The target, an Smr domain-containing protein from a Rhodobiaceae bacterium: MKKLSESDLLLWRKTNKDNPFEYKEMIRNLEAPTPTSLPREILKKLANKKLPIDATLDLHGYDRISAREQAIKFIKGSVNSRCKYVCIITGKGKGLVRDSVLSYLKEKDSFLFVVGYSSAHRLQGGDGAIIIHLRKKKH

The starting binder, a nanobody: QVQLVESGGGLVQVGGSLRLSCVVSGSVSRFSFMGWYRQAPGKRREMVADIFGSDYPDYAGSVKGRFTISRDNAKKTSYLQMNNVKPEDTGVYYCRLNGARLYWGQGTQVTVSS

Modelled complex:
């Protein structure tokens, strides 16, 4: 079969909207866009409070496994709550918490929820925090 | 500035019920985690339940089906309903708020007696 078009997916979704497992499989088959870094202007506006940070999670002091689990819950909960920009504080220590969160953000499972992410602006913690632009939930 | 005040701890018989409350004084976003952790003597502090906003609870396996966490964002309060308690539920229960910063309450003792 040739590559599925956007219109083919929309038609399939309309026909199968009461079957969320098949809907999720169709979304996966489209290869969700890879997250990008946030524009510098957006990071500056967030740091200057001209754009809101809708939710913040503090993970400093967590072990790597707990940090990953909590970050996933936070991201999914924030998407479901219609948050747009969120912040995860990872700390600057050995980088284990930060690496655990970044590892998830690089996985395809996150692509359905995350438009982009970057280190916070220097005034908001720099490499000790990650700003995440969340994907809009359509319904 | 932000303080967490637990209440509702005490003595409860095996199989009984107890409800813990945690009130936040100060500013708190509804887009945050509130949770309950516990520590028995000689053991590490462990997660019991947490909730993001008012709708997304999660539980430790040992309490699933017996305990219920809820949150009233207007009252800035988290509740832990403890049903069918067991001796291993004995410990100090700590309220936790995780938003822009992590805050802990001072703890409330729960003792399950036969």
């Amino acid at each position: 079969m040739k590559k599925l078009s956007e219109s083919d997916l929309l038609l399939w979704r309309k026909t199968n909207k009461d079957n969320p497992f098949e809907y999720k499989e169709m979304i996966r088959n489209l290869e969700a866009p890879t997250p990008t870094s946030l524009p510098r202007e957006i990071l500056k506006k967030l740091a200057n409070k001209k754009l809101p940070i809708d939710a913040t999670l503090d993970l400093h002091g967590y072990d790597r496994i707990s940090a990953r689990e909590q970050a996933i819950k936070f991201i999914k909960g924030s998407v479901n709550s219609r948050c747009k920009y969120v912040c995860i504080i990872t700390g600057k220590g050995k980088g284990l918490v930060r690496d655990s969160v970044l590892s998830y953000l690089k996985e395809k499972d996150s692509f359905l929820f995350v438009v982009g992410y970057s280190s916070a602006h220097r005034l908001q913690g720099g490499d000790g925090a990650i700003i995440i632009h969340l994907r809009k939930k359509k319904h | 500035q932000v303080q967490l005040v637990e209440s509702g701890g005490g003595l409860v018989q095996v199989g009984g019920s107890l409800r813990l409350s945690c009130v936040v004084s100060g500013s708190v976003s509804r887009f945050s985690f509130m949770g309950w952790y516990r520590q028995a003597p000689g053991k590490r502090r462990e997660m019991v339940a947490d909730i993001f906003g008012s709708d997304y609870p999660d539980y430790a396996g040992s309490v699933k089906g017996r305990f219920t966490i809820s949150r009233d964002n207007a009252k800035k309060t988290s509740y832990l309903q403890m049903n069918n308690v067991k001796p291993e539920d004995t410990g100090v229960y700590y309220c936790r708020l995780n938003g822009a910063r992590l805050y802990w309450g001072q703890g409330t003792q729960v003792t399950v007696s036969s």

The site on the target joins a strand (A55, T56, L57, D58), a helix face (Q70, K73, F74, K76, G77, S78, N80, S81) and the loop residues D54, Y62 and C83. All structures and outcomes here are computed, and none is measured at the bench.

Numbering is sequential along each chain, without an antibody scheme, and mutations always belong to the binder. Each variant is built on the baseline, the best design so far, and compared with it. Initially that is the starting nanobody, which has no reliable placement on the target.

F31V/F33I/G99S trades two CDR1 rings for branched aliphatic side chains and replaces a CDR3 glycine. No contacts can be assigned to the old residues. With these mutations, the predicted association seems to deteriorate. The variant has no trustworthy pose either, so contacts cannot explain the decline.

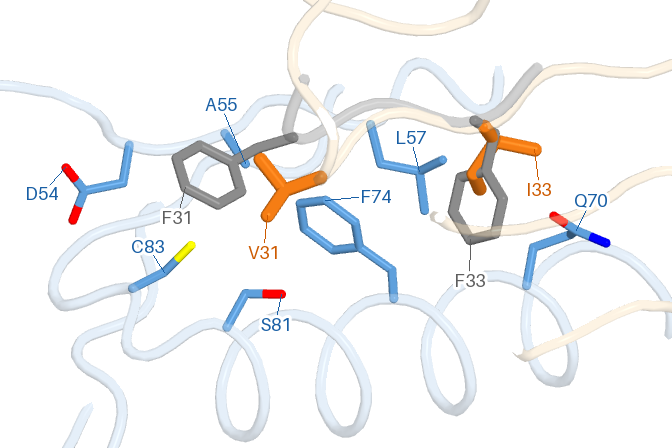
F31V and F33I near target A55, L57 and F74, with old side chains gray, new ones orange and target residues blue. Each close-up shows one of several predicted models, with close polar atoms joined by dashes; the discussion ignores those that don't recur across predictions.

D50E/F52I/R96Q lengthens an acid and removes a ring in CDR2, and neutralizes a CDR3 charge, all at positions without known partners. The modelled complex binds less tightly than the baseline. Its geometry remains uncertain, and the three effects cannot be separated.

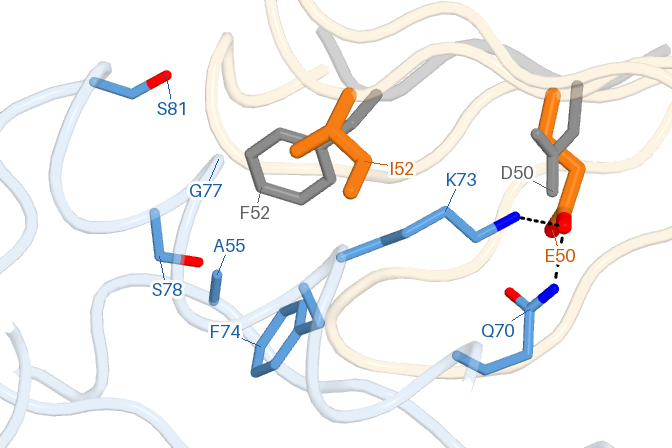
F52I and D50E with target Q70, K73 and F74.

S29D/F52Y/D58T adds an acid to CDR1, takes one from CDR2 and gives binder F52 a hydroxyl. The original residues have no established contacts. Here the mutations lower predicted binding. Net charge is conserved, but that brings no dependable interface.

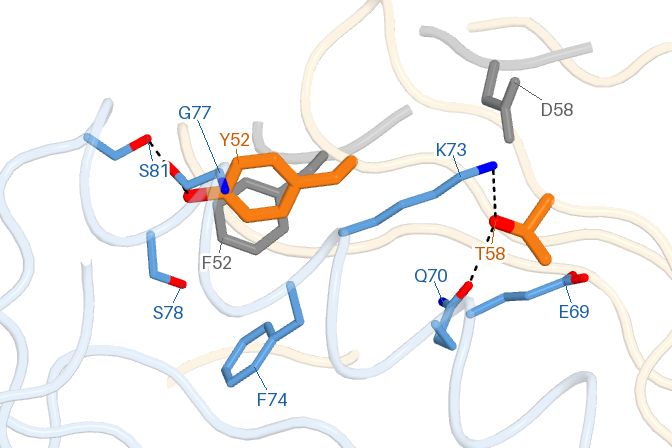
F52Y and D58T with target K73, F74 and G77.

F31L/D58P/A100G changes one residue in each CDR, none with a defined partner. Introduce it and what you get is a decline in computed binding. Proline restricts a backbone and glycine loosens it, but without a credible pose neither can be blamed.

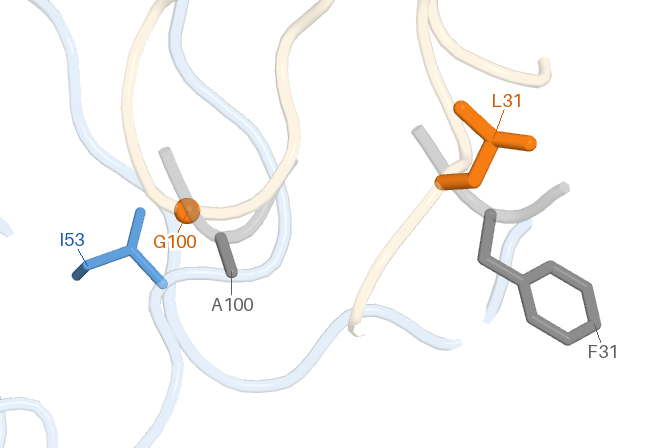
F31L and A100G near target I53, with the old binder laid onto the new pose.

F31T/F52L/G99W removes rings from CDR1 and CDR2 and puts a large one in CDR3. What the old residues touch is unknown. Predicted binding after these mutations: reduced. Relocating aromatic bulk this way leaves the binder's position unresolved.

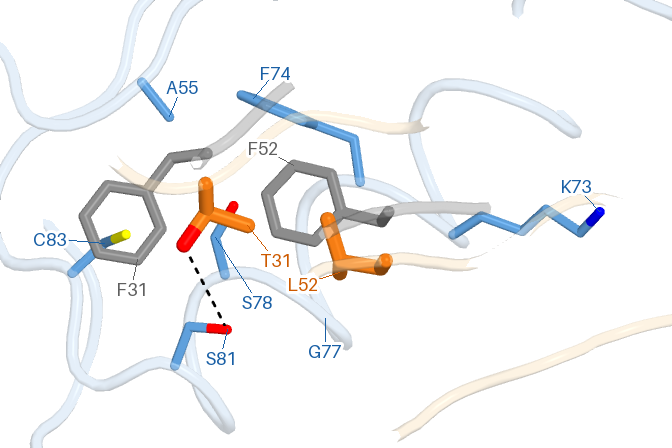
F31T and F52L with target A55, F74 and C83.

F31L/F33G/Y56L removes three aromatic side chains from CDR1 and CDR2, again without assigned contacts. This variant's affinity is estimated to be lower than the baseline's. Losing potential packing surface could matter, though there is no firm pose to test that idea.

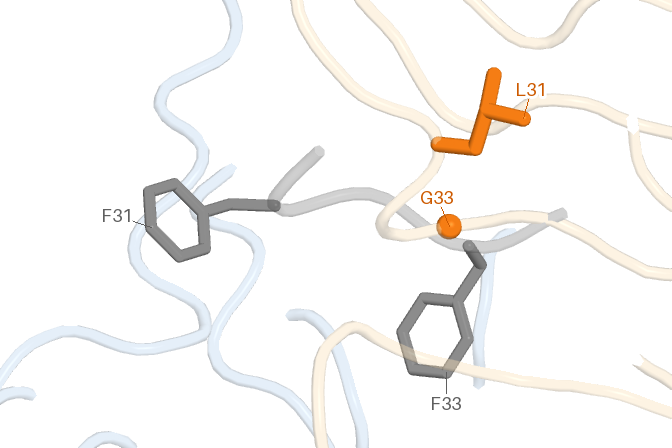
F31L and F33G, with the old binder laid onto the new pose and no target residue close enough to draw.

F31N/D50S/N98D makes binder position 31 polar and moves an acid from CDR2 to CDR3. The replaced residues have no known partners. With these changes, the modelled association seems to weaken. The new side chains can all form hydrogen bonds, but none can be reliably located on the target.

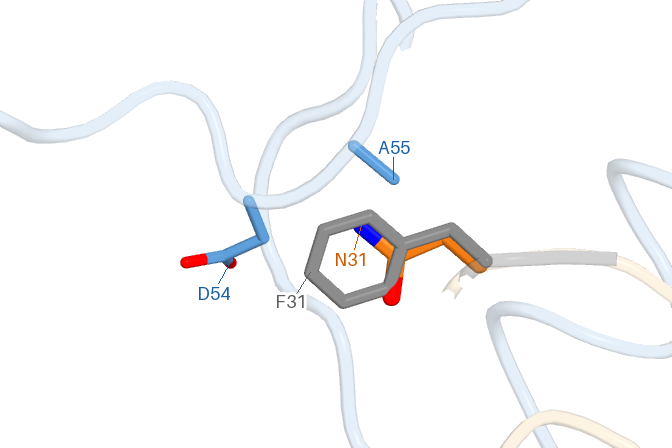
F31N near target D54 and A55, with the old binder laid onto the new pose.

F52Q/Y56H/N98L makes CDR2 more polar and CDR3 more hydrophobic, at positions whose contacts are undetermined. The resulting complex is predicted to bind less tightly than the baseline. Docking stays ambiguous and offers no explanation.

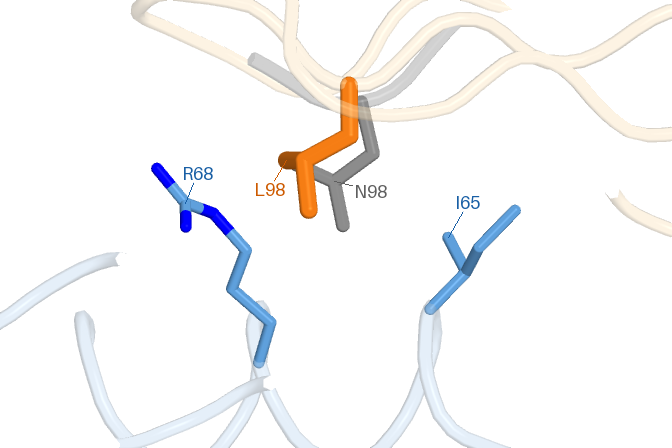
N98L near target I65 and R68, with the old binder laid onto the new pose.

F31M/R96K/L102F keeps two positions hydrophobic and one positive, none with an established partner. Here the mutations lower computed binding. Even these fairly conservative swaps yield no settled pose.

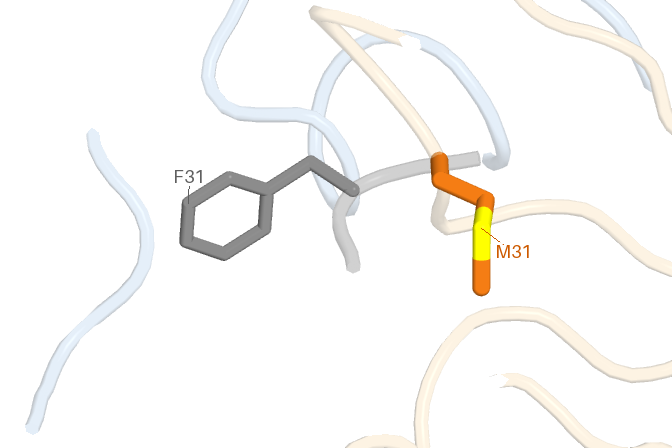
F31M, with the old binder laid onto the new pose and no target residue within drawing range.

N98V/G99R/A100G rewrites three consecutive CDR3 residues of unknown contacts, adding a positive charge and shifting the glycine along by one. Introduce it and predicted binding declines. The loop may prefer a different shape, but how it meets the target remains unclear.

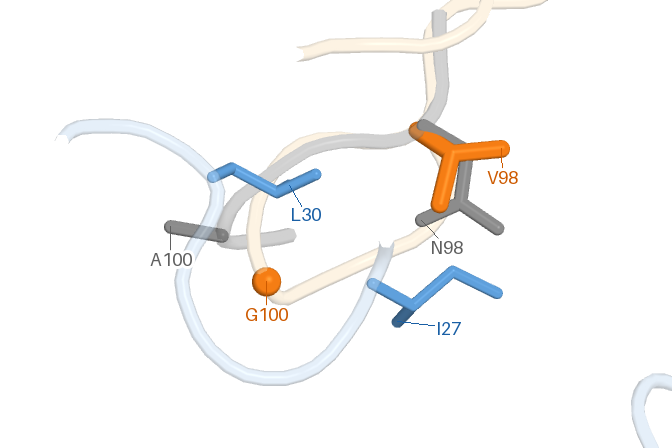
N98V and A100G near target I27 and L30, with the old binder laid onto the new pose.

F33W/D58N/N98T enlarges a CDR1 ring, neutralizes a CDR2 acid and shortens a polar CDR3 side chain. None of the originals has assignable contacts. Modelled binding after these mutations: reduced. No dependable pose emerges to show why.

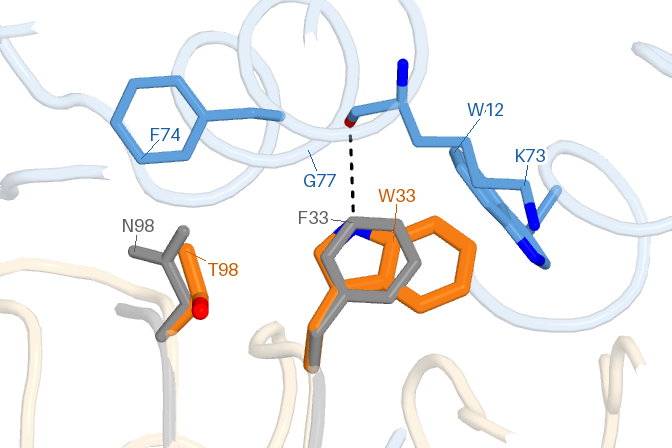
F33W and N98T near target K73, F74 and G77, with the old binder laid onto the new pose.

F31I/F52H/R101H puts isoleucine in CDR1 and a histidine in each of the other loops, replacing residues with no defined partners. Its affinity is estimated to fall below the baseline's. The placement is still uncertain, so the starting nanobody remains the baseline.

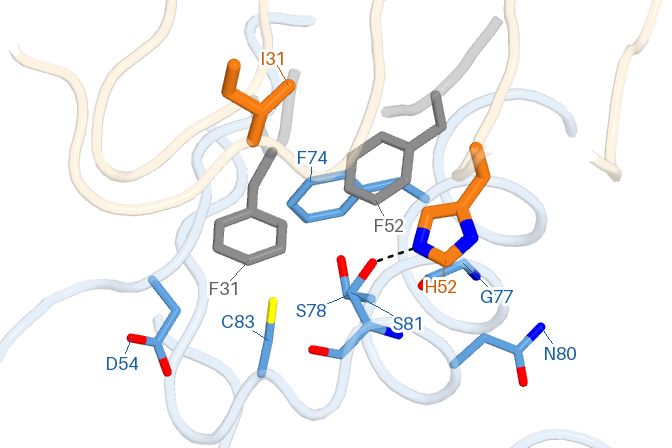
F52H and F31I with target F74, S81 and C83.

F31W/F33L/Y56F enlarges one CDR1 ring, removes the other and strips a hydroxyl from CDR2. The old contacts are unknown. With this set, the computed association seems to deteriorate. These hydrophobic replacements give no reliable interface to interpret.

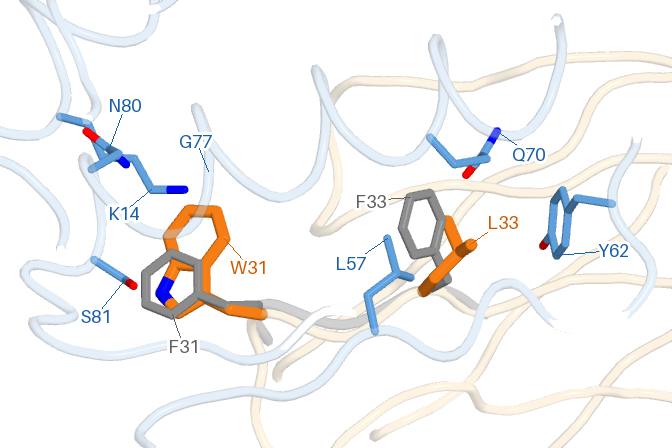
F31W and F33L near target L57, Y62 and Q70, with the old binder laid onto the new pose.

V28I/F31H/R101H adds a methylene and a polar ring to CDR1 and replaces a CDR3 arginine, all at positions without established contacts. The modelled complex binds far more tightly than the baseline, and all three mutations are carried forward.

A defined pose now appears. Binder H31 rests against target A55 and C83 and hydrogen-bonds to the backbone of target D54. Binder H101 only grazes target D58, and binder I28 has no consistent contact. Histidine plausibly suits position 31 because it combines a compact, flat ring with hydrogen-bonding nitrogens, a pairing that none of the other residues tried there offers. R101H also appears in the weaker F31I/F52H/R101H, so it does not guarantee a gain, but no variant isolates any of the three.

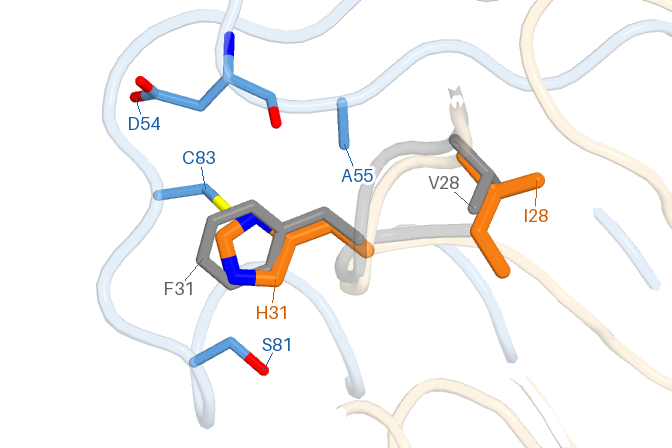
F31H and V28I with target D54, A55, S81 and C83.

S32T/S54P/L102D changes one residue in each CDR. Neither serine has a lasting target contact, while binder L102 lies against target D58 and Y62. Here the mutations raise predicted binding, and this variant becomes the baseline.

The new residues themselves do little at the interface: binder P54 brushes target S81, while T32 and D102 make no persistent contact. The surrounding hydrogen bonds rearrange. Binder D55 gains one to target N80, binder N98 gains one to target Q70, and binder A100 pairs backbone to backbone with target T56. Lost are those from binder D50 to target Q70 and from binder N98 to the backbone of target D58. The benefit may therefore be indirect, with proline shaping CDR2 and the loss of leucine letting CDR3 settle along the strand. The contributions cannot be separated.

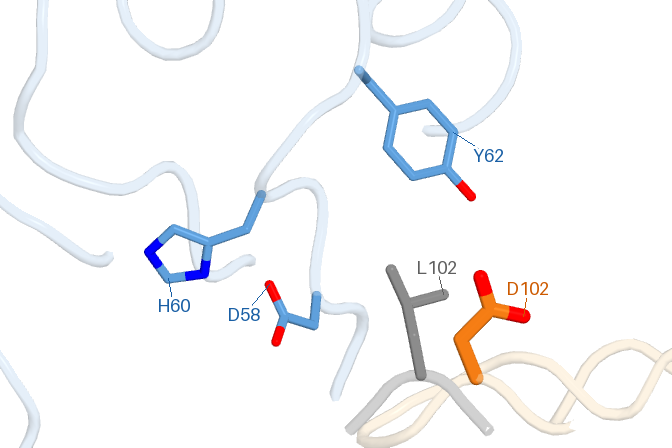
L102D with target D58, H60 and Y62.

F52W/Y56F/R96D alters three contacting residues. Binder F52 sits against target F74, G77 and S78, binder Y56 covers target K76, G77 and N80, and binder R96 hydrogen-bonds to target Y62. Introduce these mutations and what you get is a large decline in predicted binding, so the baseline stands.

The defined pose is lost. Target G77 has no side chain, which lets rings lie close to the helix, and tryptophan may be too bulky for that fit. Aspartate reverses arginine's charge and probably cannot reach target Y62, while phenylalanine lacks tyrosine's hydroxyl. Any of these could contribute.

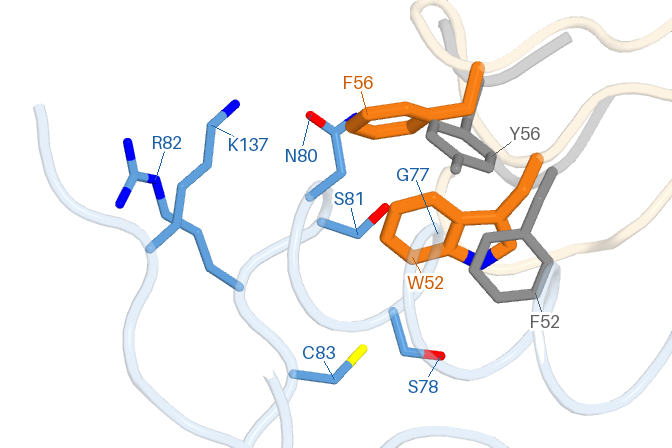
F52W and Y56F near target G77, S78, N80 and S81, with the variant laid onto the earlier design's pose.

F33L/F52G/G99N also alters three contacts. Binder F33 nestles among target L57, Q70, K73 and F74, binder F52 covers target F74, G77 and S78, and binder G99 makes a backbone hydrogen bond with target D58. Computed binding after these mutations: sharply reduced, and they are discarded.

The binder moves to a different pose. Its L33 meets target I65 and R68, its G52 skims target R64, and its N99 lightly touches target R68, E107 and D109. Removing both rings around target F74 probably costs the interface its hydrophobic center, and asparagine may hinder CDR3's close approach to the strand.

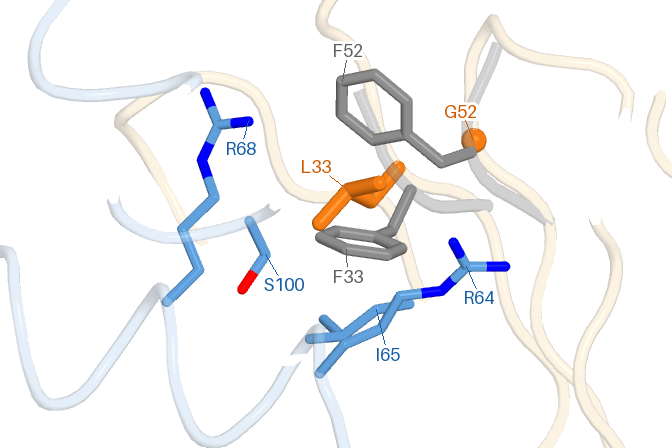
F33L and F52G near target R64, I65 and R68, with the old binder laid onto the new pose.

The best design overall carries V28I/F31H/S32T/S54P/R101H/L102D, with a confidently modelled interface and far better predicted binding than the start.

Its sequence: QVQLVESGGGLVQVGGSLRLSCVVSGSISRHTFMGWYRQAPGKRREMVADIFGPDYPDYAGSVKGRFTISRDNAKKTSYLQMNNVKPEDTGVYYCRLNGAHDYWGQGTQVTVSS

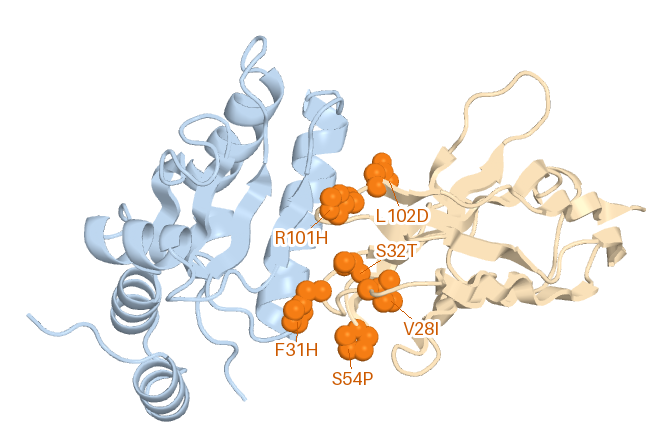
The whole final complex, with the target pale blue, the binder pale orange and side chains that differ from the start as orange spheres.

For this target, the predictions favor aromatic packing on the helix with polar contacts around it. Binder F33 and F52 share target F74, and binder Y56 lies over target K76, G77 and N80. Histidine is favored at binder position 31, against target A55 and C83. Acids suit binder positions 50 and 58, which both form salt bridges with target K73, while binder D55 hydrogen-bonds to target N80.

In CDR3, the predictions favor hydrogen-bonding side chains followed by small ones. Binder R96 and N98 both reach target Y62, and N98 also reaches target Q70. Binder G99 and A100 pair through their backbones with target D58 and T56, respectively.

The changes to avoid are replacing the phenylalanines at binder positions 33 and 52, removing the acids facing target K73, losing R96 and adding bulk at position 99. Every variant with such a change is predicted to bind worse. Each carries other mutations too, and most are compared with a baseline lacking a reliable pose, so these cautions lean on the modelled contacts as well as the outcomes.